The target is a leucine-rich repeat-containing N-terminal plant-type domain-containing protein from Brassicaceae.

Target sequence: MSSPQLSKLDFSYNDFSGHIFQGLGRCLRLSVLRAGFNNLSGEIPSDIYNLSKLEQLFLPANQLTGKIDNNITRLKKLTSLELYFNHLEGEIPMDIGKLSSLQLHINNLTGLRALAF

Starting nanobody, numbered sequentially along the chain: QVQLQESGGGLVMTGGSLRLSCAVSGRTSNIALFAWFRQAPGKEREFVSGMRRKNGAIYSADSVKDRFTISRDKTKNTVYLQMNSLKPEDTAVYYCAAIVREYDYSTGILDPYWYWGQGTQVTVSS

Folding the sequences together gives this model.
Amino acid sequence: MSSPQLSKLDFSYNDFSGHIFQGLGRCLRLSVLRAGFNNLSGEIPSDIYNLSKLEQLFLPANQLTGKIDNNITRLKKLTSLELYFNHLEGEIPMDIGKLSSLQLHINNLTGLRALAF
Amino acid sequence: QVQLQESGGGLVMTGGSLRLSCAVSGRTSNIALFAWFRQAPGKEREFVSGMRRKNGAIYSADSVKDRFTISRDKTKNTVYLQMNSLKPEDTAVYYCAAIVREYDYSTGILDPYWYWGQGTQVTVSS
Repeated sequence: MSSPQLSKLDFSYNDFSGHIFQGLGRCLRLSVLRAGFNNLSGEIPSDIYNLSKLEQLFLPANQLTGKIDNNITRLKKLTSLELYFNHLEGEIPMDIGKLSSLQLHINNLTGLRALAF
Repeated sequence: QVQLQESGGGLVMTGGSLRLSCAVSGRTSNIALFAWFRQAPGKEREFVSGMRRKNGAIYSADSVKDRFTISRDKTKNTVYLQMNSLKPEDTAVYYCAAIVREYDYSTGILDPYWYWGQGTQVTVSS
């Protein structure tokens, strides 16, 4: 988890529950974090926003709550953000357009239109 | 690899009920999620309700969450959408969909892949 060599982590399509591990922000080489289609709950931990090399955040089909933190804009290399099929609330941060390469698939269940393509 | 066939659409009065069925066949073990979408004339296709195959977790659009219920009969490989208290704005073609885990050999990742049925018309009259 906190290995300095870890660049890609994918444990999608399992039965993991509980909160997203709070220490993932220490995996500074991480470019891909995929944990979609689990039973994860709680909010996205704020230390995720320390992952300056992160290109993909794939967390759809969990039980995640809370809002998308405006610190998402610190992830300057982010190209894919997929959060559909969760219980996220609130508005998409206004500054998210500063992530010029981002392909965005976010919903509060109602934003699933990005998947209906 | 996965085939979806909807049935049960038709004409119903405002306030009435209708139950849609989706027969699922093919390589069903790779399905991660079942869903219903709908598309009204002149509008984009929109999400209605979905269910995780493995643990049964349910997701519903706010506009239908108190009136529509997704369910599944594992023995018949059939997914249902029970629609109650129907309104004229529910008039649409309803599509069954499934997200399948597909291995992408170029990336080494299981990516979500969408399969769609042909749709069934639901018309709610006043």

All structures and binding changes here are a model's predictions, not measurements.

The first variant puts phenylalanine in place of Tyr59 in the binder's CDR2. The tyrosine lies against target Ala61, Phe85 and His87 and hydrogen-bonds to Gln63 and the Asn62 backbone. Computed binding goes down, and the starting design remains the baseline. Phenylalanine keeps only Phe85 and His87, and although binder Arg52 and Asn55 gain hydrogen bonds to target Asn39, these apparently cannot make up for the missing hydroxyl.

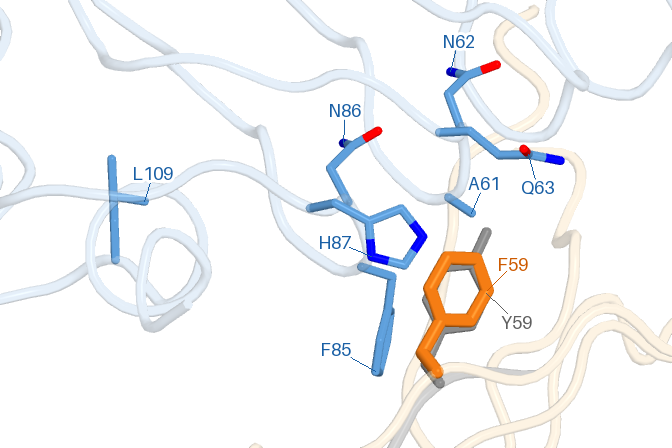
Phenylalanine (orange) in place of binder Tyr59 (gray), with target residues including Asn62, Gln63, Phe85 and His87 in blue. Only one of the repeated predictions is pictured each time, with dashes for its possible hydrogen bonds; the text counts only contacts that most of the models share.

Two CDR2 mutations come together: tyrosine in place of Lys54, which forms a salt bridge with target Asp15, and threonine in place of Tyr59. The pair is predicted to be severely damaging and is dropped. The model cannot place this nanobody reliably. Losing both the charge and the long reach of Tyr59 may be responsible, but their effects cannot be separated.

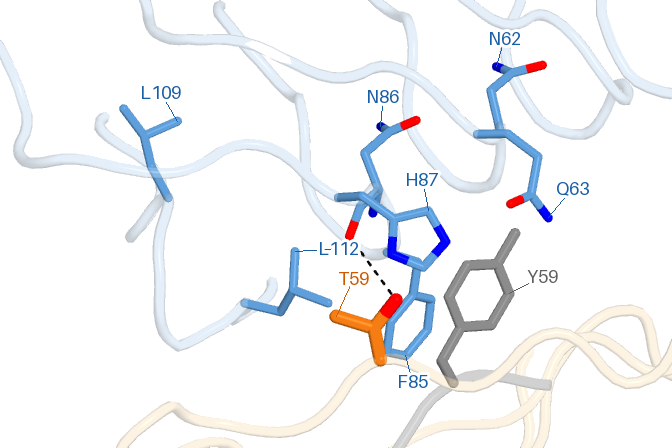
Threonine in place of binder Tyr59, with target Asn62, Gln63, Phe85 and His87.

In CDR3, tyrosine goes in place of Trp114, which rests on target Phe85. Computed binding falls, so tryptophan stays. The tyrosine only grazes target Tyr84 and Phe85, while binder Tyr59 and Ile99 lose their contacts with target His87 and Phe37, respectively. The larger indole probably fills this space better and steadies the surrounding interface.

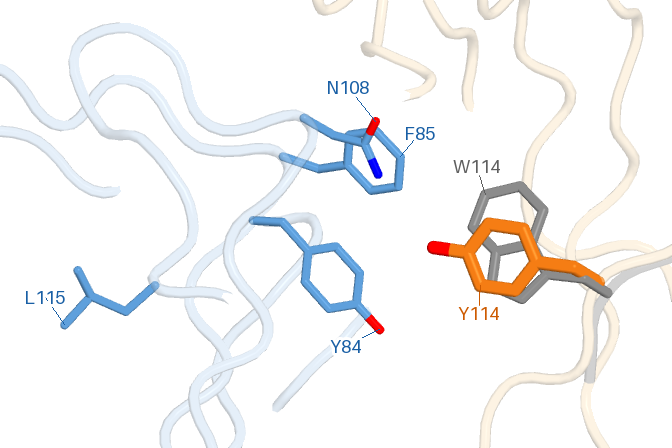
Tyrosine in place of binder Trp114, with target Tyr84 and Phe85.

Next is glutamate in place of Leu33, a CDR1 residue that touches target Phe37 and Phe85. Computed binding drops sharply, and leucine is retained. No dependable bound arrangement emerges. A likely cause is the cost of stripping water from a carboxylate to set it against nonpolar rings.

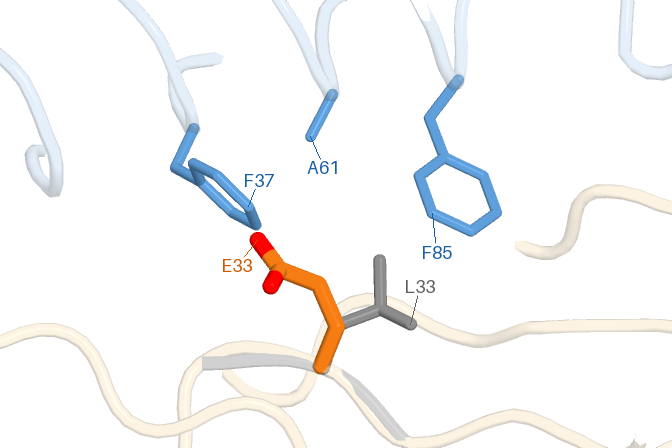
Glutamate in place of binder Leu33, overlaid on the baseline's pose, with target Phe37, Ala61 and Phe85.

The next variant has tyrosine in place of Phe34 in CDR1 and glutamate in place of Asp111 in CDR3. Binder Phe34 has no consistent target contact, while Asp111 forms a salt bridge with target Arg34. The combination is predicted to be advantageous and becomes the baseline. Binder Tyr34 still has no regular partner on the target, and Glu111 keeps the same bridge, so the contacts do not explain the gain. Neither mutation can be credited alone.

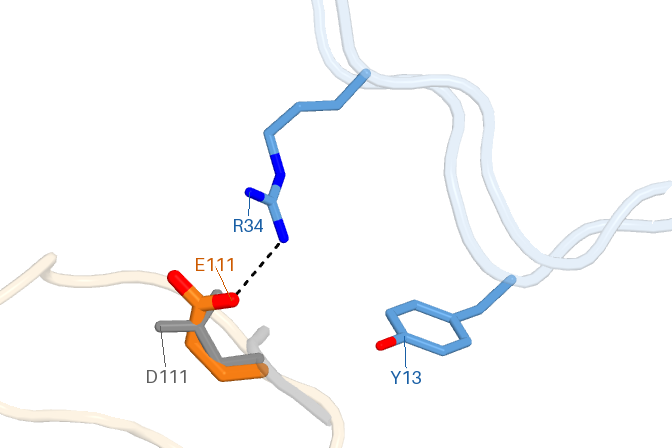
Glutamate in place of binder Asp111, with target Tyr13 and Arg34.

Methionine is tried in place of Arg52 in CDR2. The arginine leans on target Phe37 and hydrogen-bonds to the backbone at Phe37, Asn38 and Ala61. Computed binding goes up, and the mutation is carried forward. Methionine nestles against target Phe37 and Ala61 without those bonds, and binder Lys54 loses its salt bridge to target Asp15. A flexible nonpolar chain may suit this patch better than a charged group whose bonds must repay the cost of leaving water.

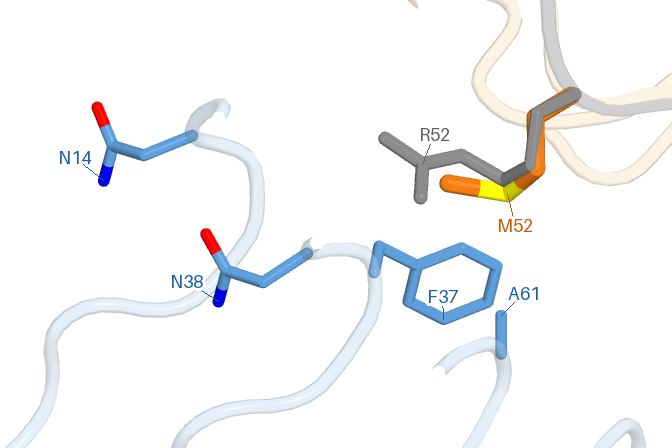
Methionine in place of binder Arg52, with target Asn14, Phe37, Asn38 and Ala61.

Threonine in place of Tyr59 is now paired with serine in place of Arg101 in CDR3. Binder Tyr59 has its original contacts plus a hydrogen bond to the target's Phe85 backbone, and Arg101 lies against target Tyr13. The variant is predicted to be damaging and is set aside. The nanobody shifts, with Ser101 still on target Tyr13 and binder Leu110 settling against that ring too. Thr59 keeps target Phe85 and His87 but loses Ala61 and the hydrogen bonds. That loss is a plausible cause, though the serine may contribute.

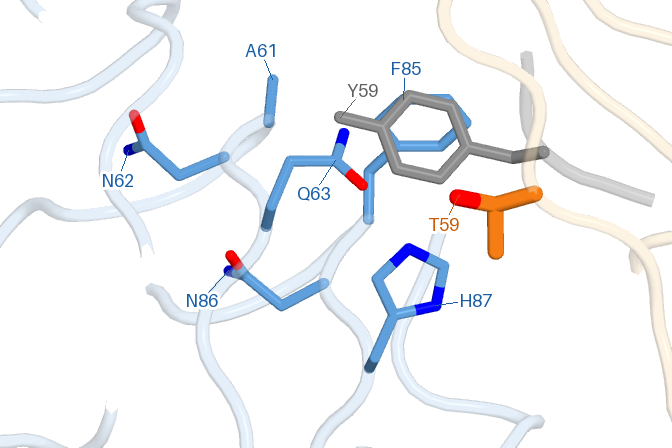
Threonine in place of binder Tyr59, with target Ala61, Asn62, Gln63, Phe85 and His87.

Tyrosine goes in place of Leu110, a CDR3 residue that in the baseline only brushes target Tyr13 and Arg34. Computed binding is about the same, and the baseline stands. The tyrosine touches those residues just as lightly, suggesting that its extra bulk finds nothing to fill.

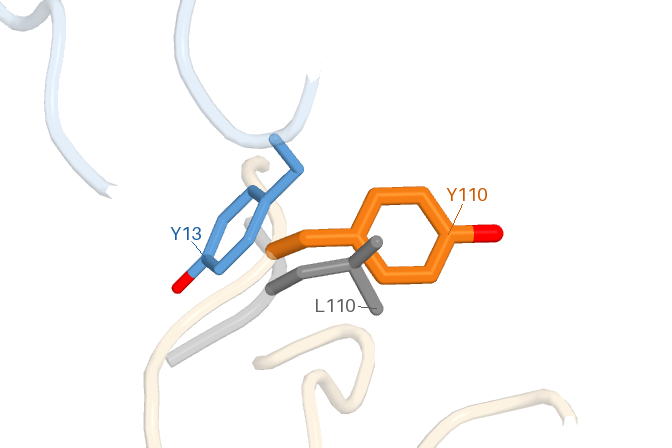
Tyrosine in place of binder Leu110, with target Tyr13.

Glycine in place of binder Tyr59 removes the side chain that spans target Ala61, Asn62, Gln63, Phe85 and His87. Computed binding goes down, so tyrosine remains. Glycine scarcely reaches Phe85, and the nanobody moves. Binder Ile99 and Trp114 come off target Phe85 and binder Pro112 leaves target Phe37, although Met52 gains Phe85 and Lys54 regains its bridge to target Asp15. The tyrosine seems to help set the orientation of the whole binder.

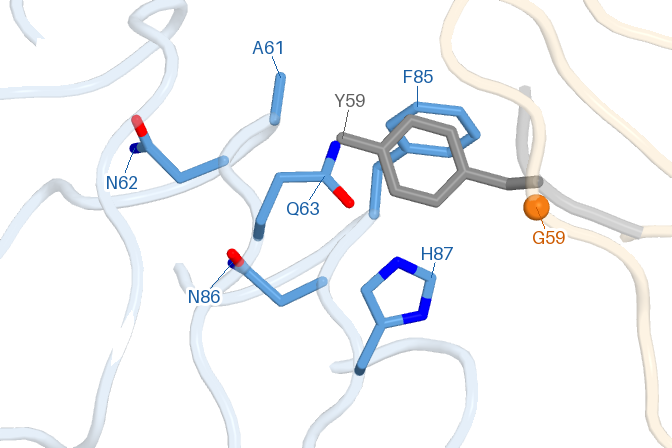
Glycine in place of binder Tyr59, with target Ala61, Asn62, Gln63, Phe85 and His87.

In CDR3, isoleucine is tried in place of Pro112, which sits against target Phe37 and Phe58. The mutation is predicted to be highly damaging and is discarded. The modelled complex is too uncertain to read contacts from. Since isoleucine is also hydrophobic, proline's compact ring or its restraint on the loop backbone is probably what matters.

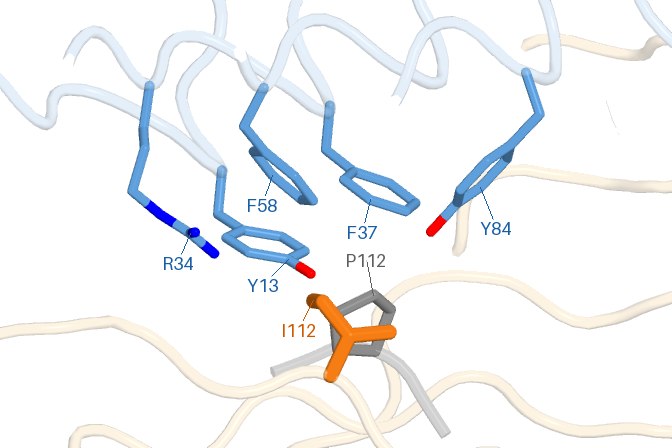
Isoleucine in place of binder Pro112, with target Arg34, Phe37, Phe58 and Tyr84.

The same loop receives tyrosine in place of Ile109, whose only partner is target Arg34. Computed binding rises, making this the new baseline. The tyrosine extends across target Asp10, Val32 and Arg34, all on strands. Neighbouring binder Leu110 now presses on target Tyr13, and its backbone hydrogen-bonds to Tyr13 and Arg34. The broad ring appears both to cover more of the sheet and to seat the loop more closely.

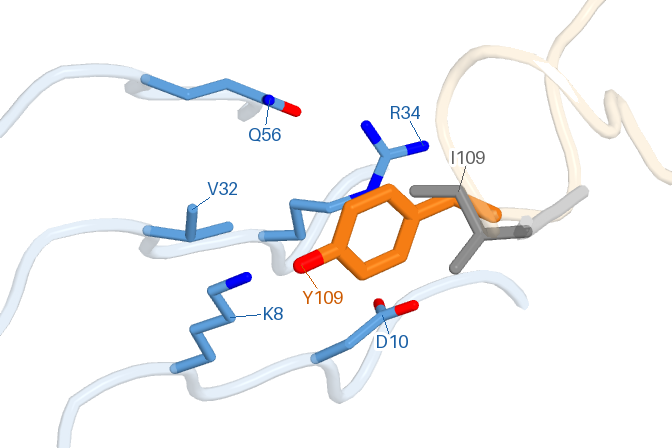
Tyrosine in place of binder Ile109, with target Lys8, Asp10, Val32, Arg34 and Gln56.

Proline goes in place of Ala32 in CDR1, where the alanine meets target Tyr13 and Phe37. It is predicted to be tolerated, with no clear gain, and is not adopted. Proline touches the same rings, so either compact residue seems to fit. Elsewhere, binder Leu33 picks up target Phe37 while binder Ile99 loses target Phe85, changes that may cancel.

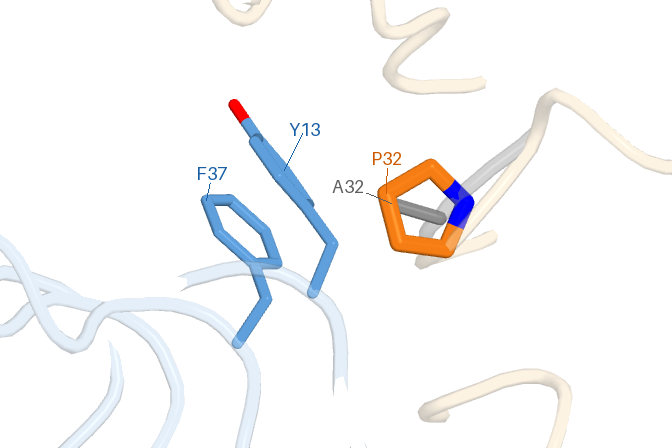
Proline in place of binder Ala32, with target Tyr13 and Phe37.

Next comes histidine in place of Ala57, a CDR2 residue in faint contact with target Gln63. Computed binding hardly moves, and alanine stays. The histidine lies against Gln63 and hydrogen-bonds to target His87, but binder Tyr59 gives up its bond to Gln63. This looks like an even trade of polar contacts.

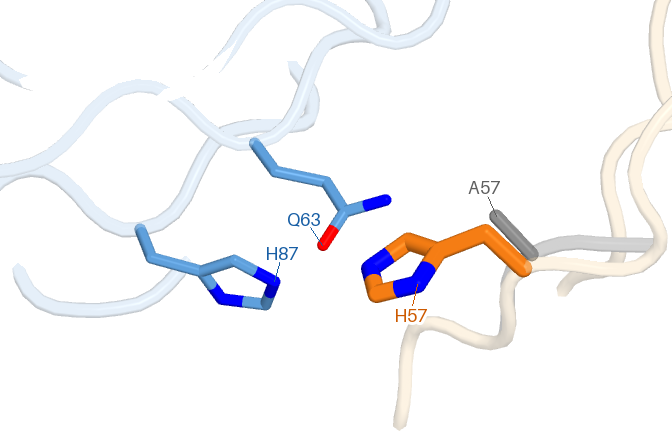
Histidine in place of binder Ala57, with target Gln63 and His87.

Another variant combines phenylalanine in place of Tyr59 with glutamate in place of Tyr109. Binder Tyr59 hydrogen-bonds to target Asn62, Gln63 and Phe85, while Tyr109 covers target Asp10, Val32 and Arg34. Together the mutations are predicted to be damaging, and both tyrosines are kept. Phe59 holds on to target Ala61, Phe85 and His87 without the hydrogen bonds, and binder Leu33 gains target Phe37. Glu109 forms salt bridges with target Lys8 and Arg34 but sits near the negative Asp10, which may offset them. Phenylalanine alone lowers computed binding in the first variant, so the glutamate's own effect is unclear.

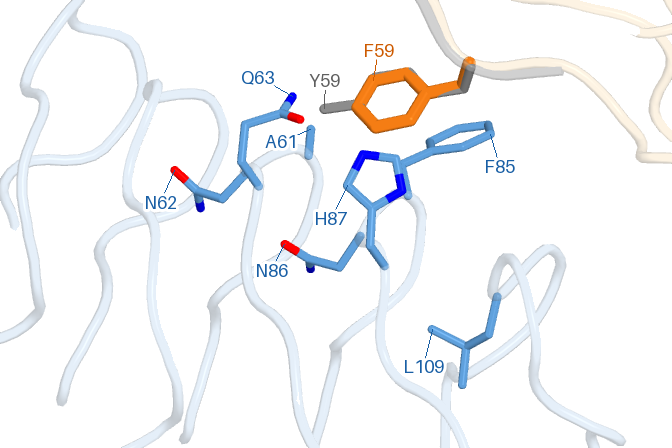
Phenylalanine in place of binder Tyr59, with target Ala61, Asn62, Gln63, Phe85 and His87.

Isoleucine is tried in place of binder Leu110, which rests on target Tyr13 and bonds through its backbone to Tyr13 and Arg34. The change is predicted to be neutral, leaving the baseline as it is. All those contacts persist, presumably because main-chain bonds depend little on where the side chain branches.

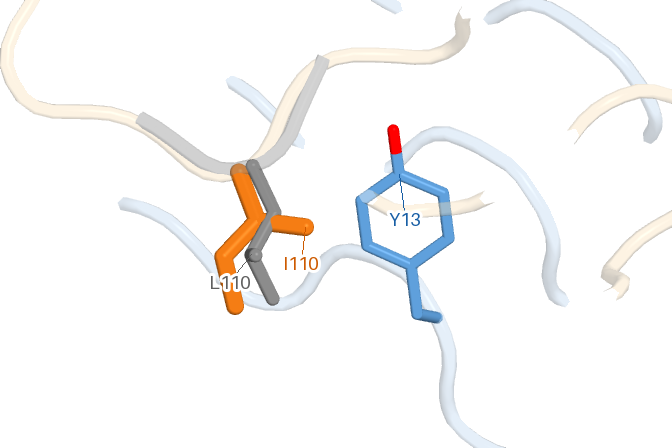
Isoleucine in place of binder Leu110, with target Tyr13.

Valine in place of binder Leu110 shortens the side chain lying on target Tyr13. Computed binding is essentially level, and leucine is kept. Valine preserves the Tyr13 contact and the backbone bonds, though binder Tyr109 slips off target Asp10. Side-chain size seems to matter little among the residues tried here.

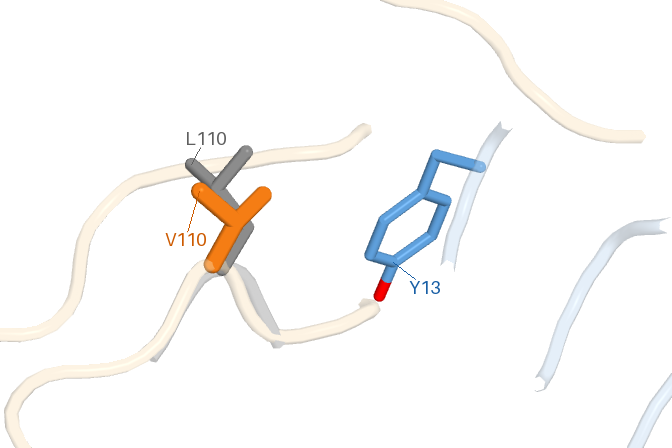
Valine in place of binder Leu110, with target Tyr13.

The best design carries tyrosine in place of Phe34, methionine in place of Arg52, tyrosine in place of Ile109 and glutamate in place of Asp111. Its computed binding is far above that of the starting nanobody, and its interface is modelled with confidence.

Final sequence: QVQLQESGGGLVMTGGSLRLSCAVSGRTSNIALYAWFRQAPGKEREFVSGMMRKNGAIYSADSVKDRFTISRDKTKNTVYLQMNSLKPEDTAVYYCAAIVREYDYSTGYLEPYWYWGQGTQVTVSS

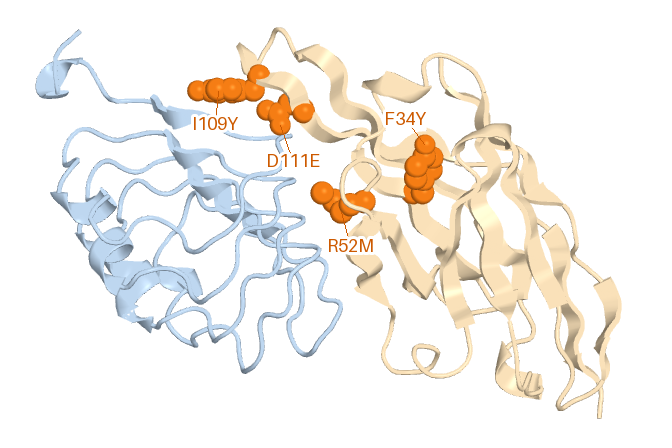
The final complex, with the target in pale blue, the binder in pale orange and the mutated side chains as orange spheres.

The predictions favor a binder that covers the target's aromatic residues Tyr13, Phe37, Phe58 and Phe85 with well-fitted, largely nonpolar side chains. On the binder, that means leucine at 33, methionine at 52, proline at 112 and tryptophan at 114, supported by Phe47 and Ile99, which are untested. Tyrosine is preferred at 59, where it supplies both ring packing and hydrogen bonds, and at 109, where it spreads over the target's strands. Glutamate at 111 pairs with target Arg34, though its predicted advantage over aspartate is seen only alongside binder Tyr34. Binder positions 32, 57 and 110 accept the substitutions tried without clear benefit, with 110 apparently contributing mainly through its backbone.

The predictions argue against a negative charge at binder position 33, isoleucine at 112, a smaller ring at 114, and removing the hydroxyl or ring at 59. They also suggest that a new salt bridge or hydrogen bond is no assurance of improvement on this surface, especially when it comes at the expense of the bonds made by binder Tyr59.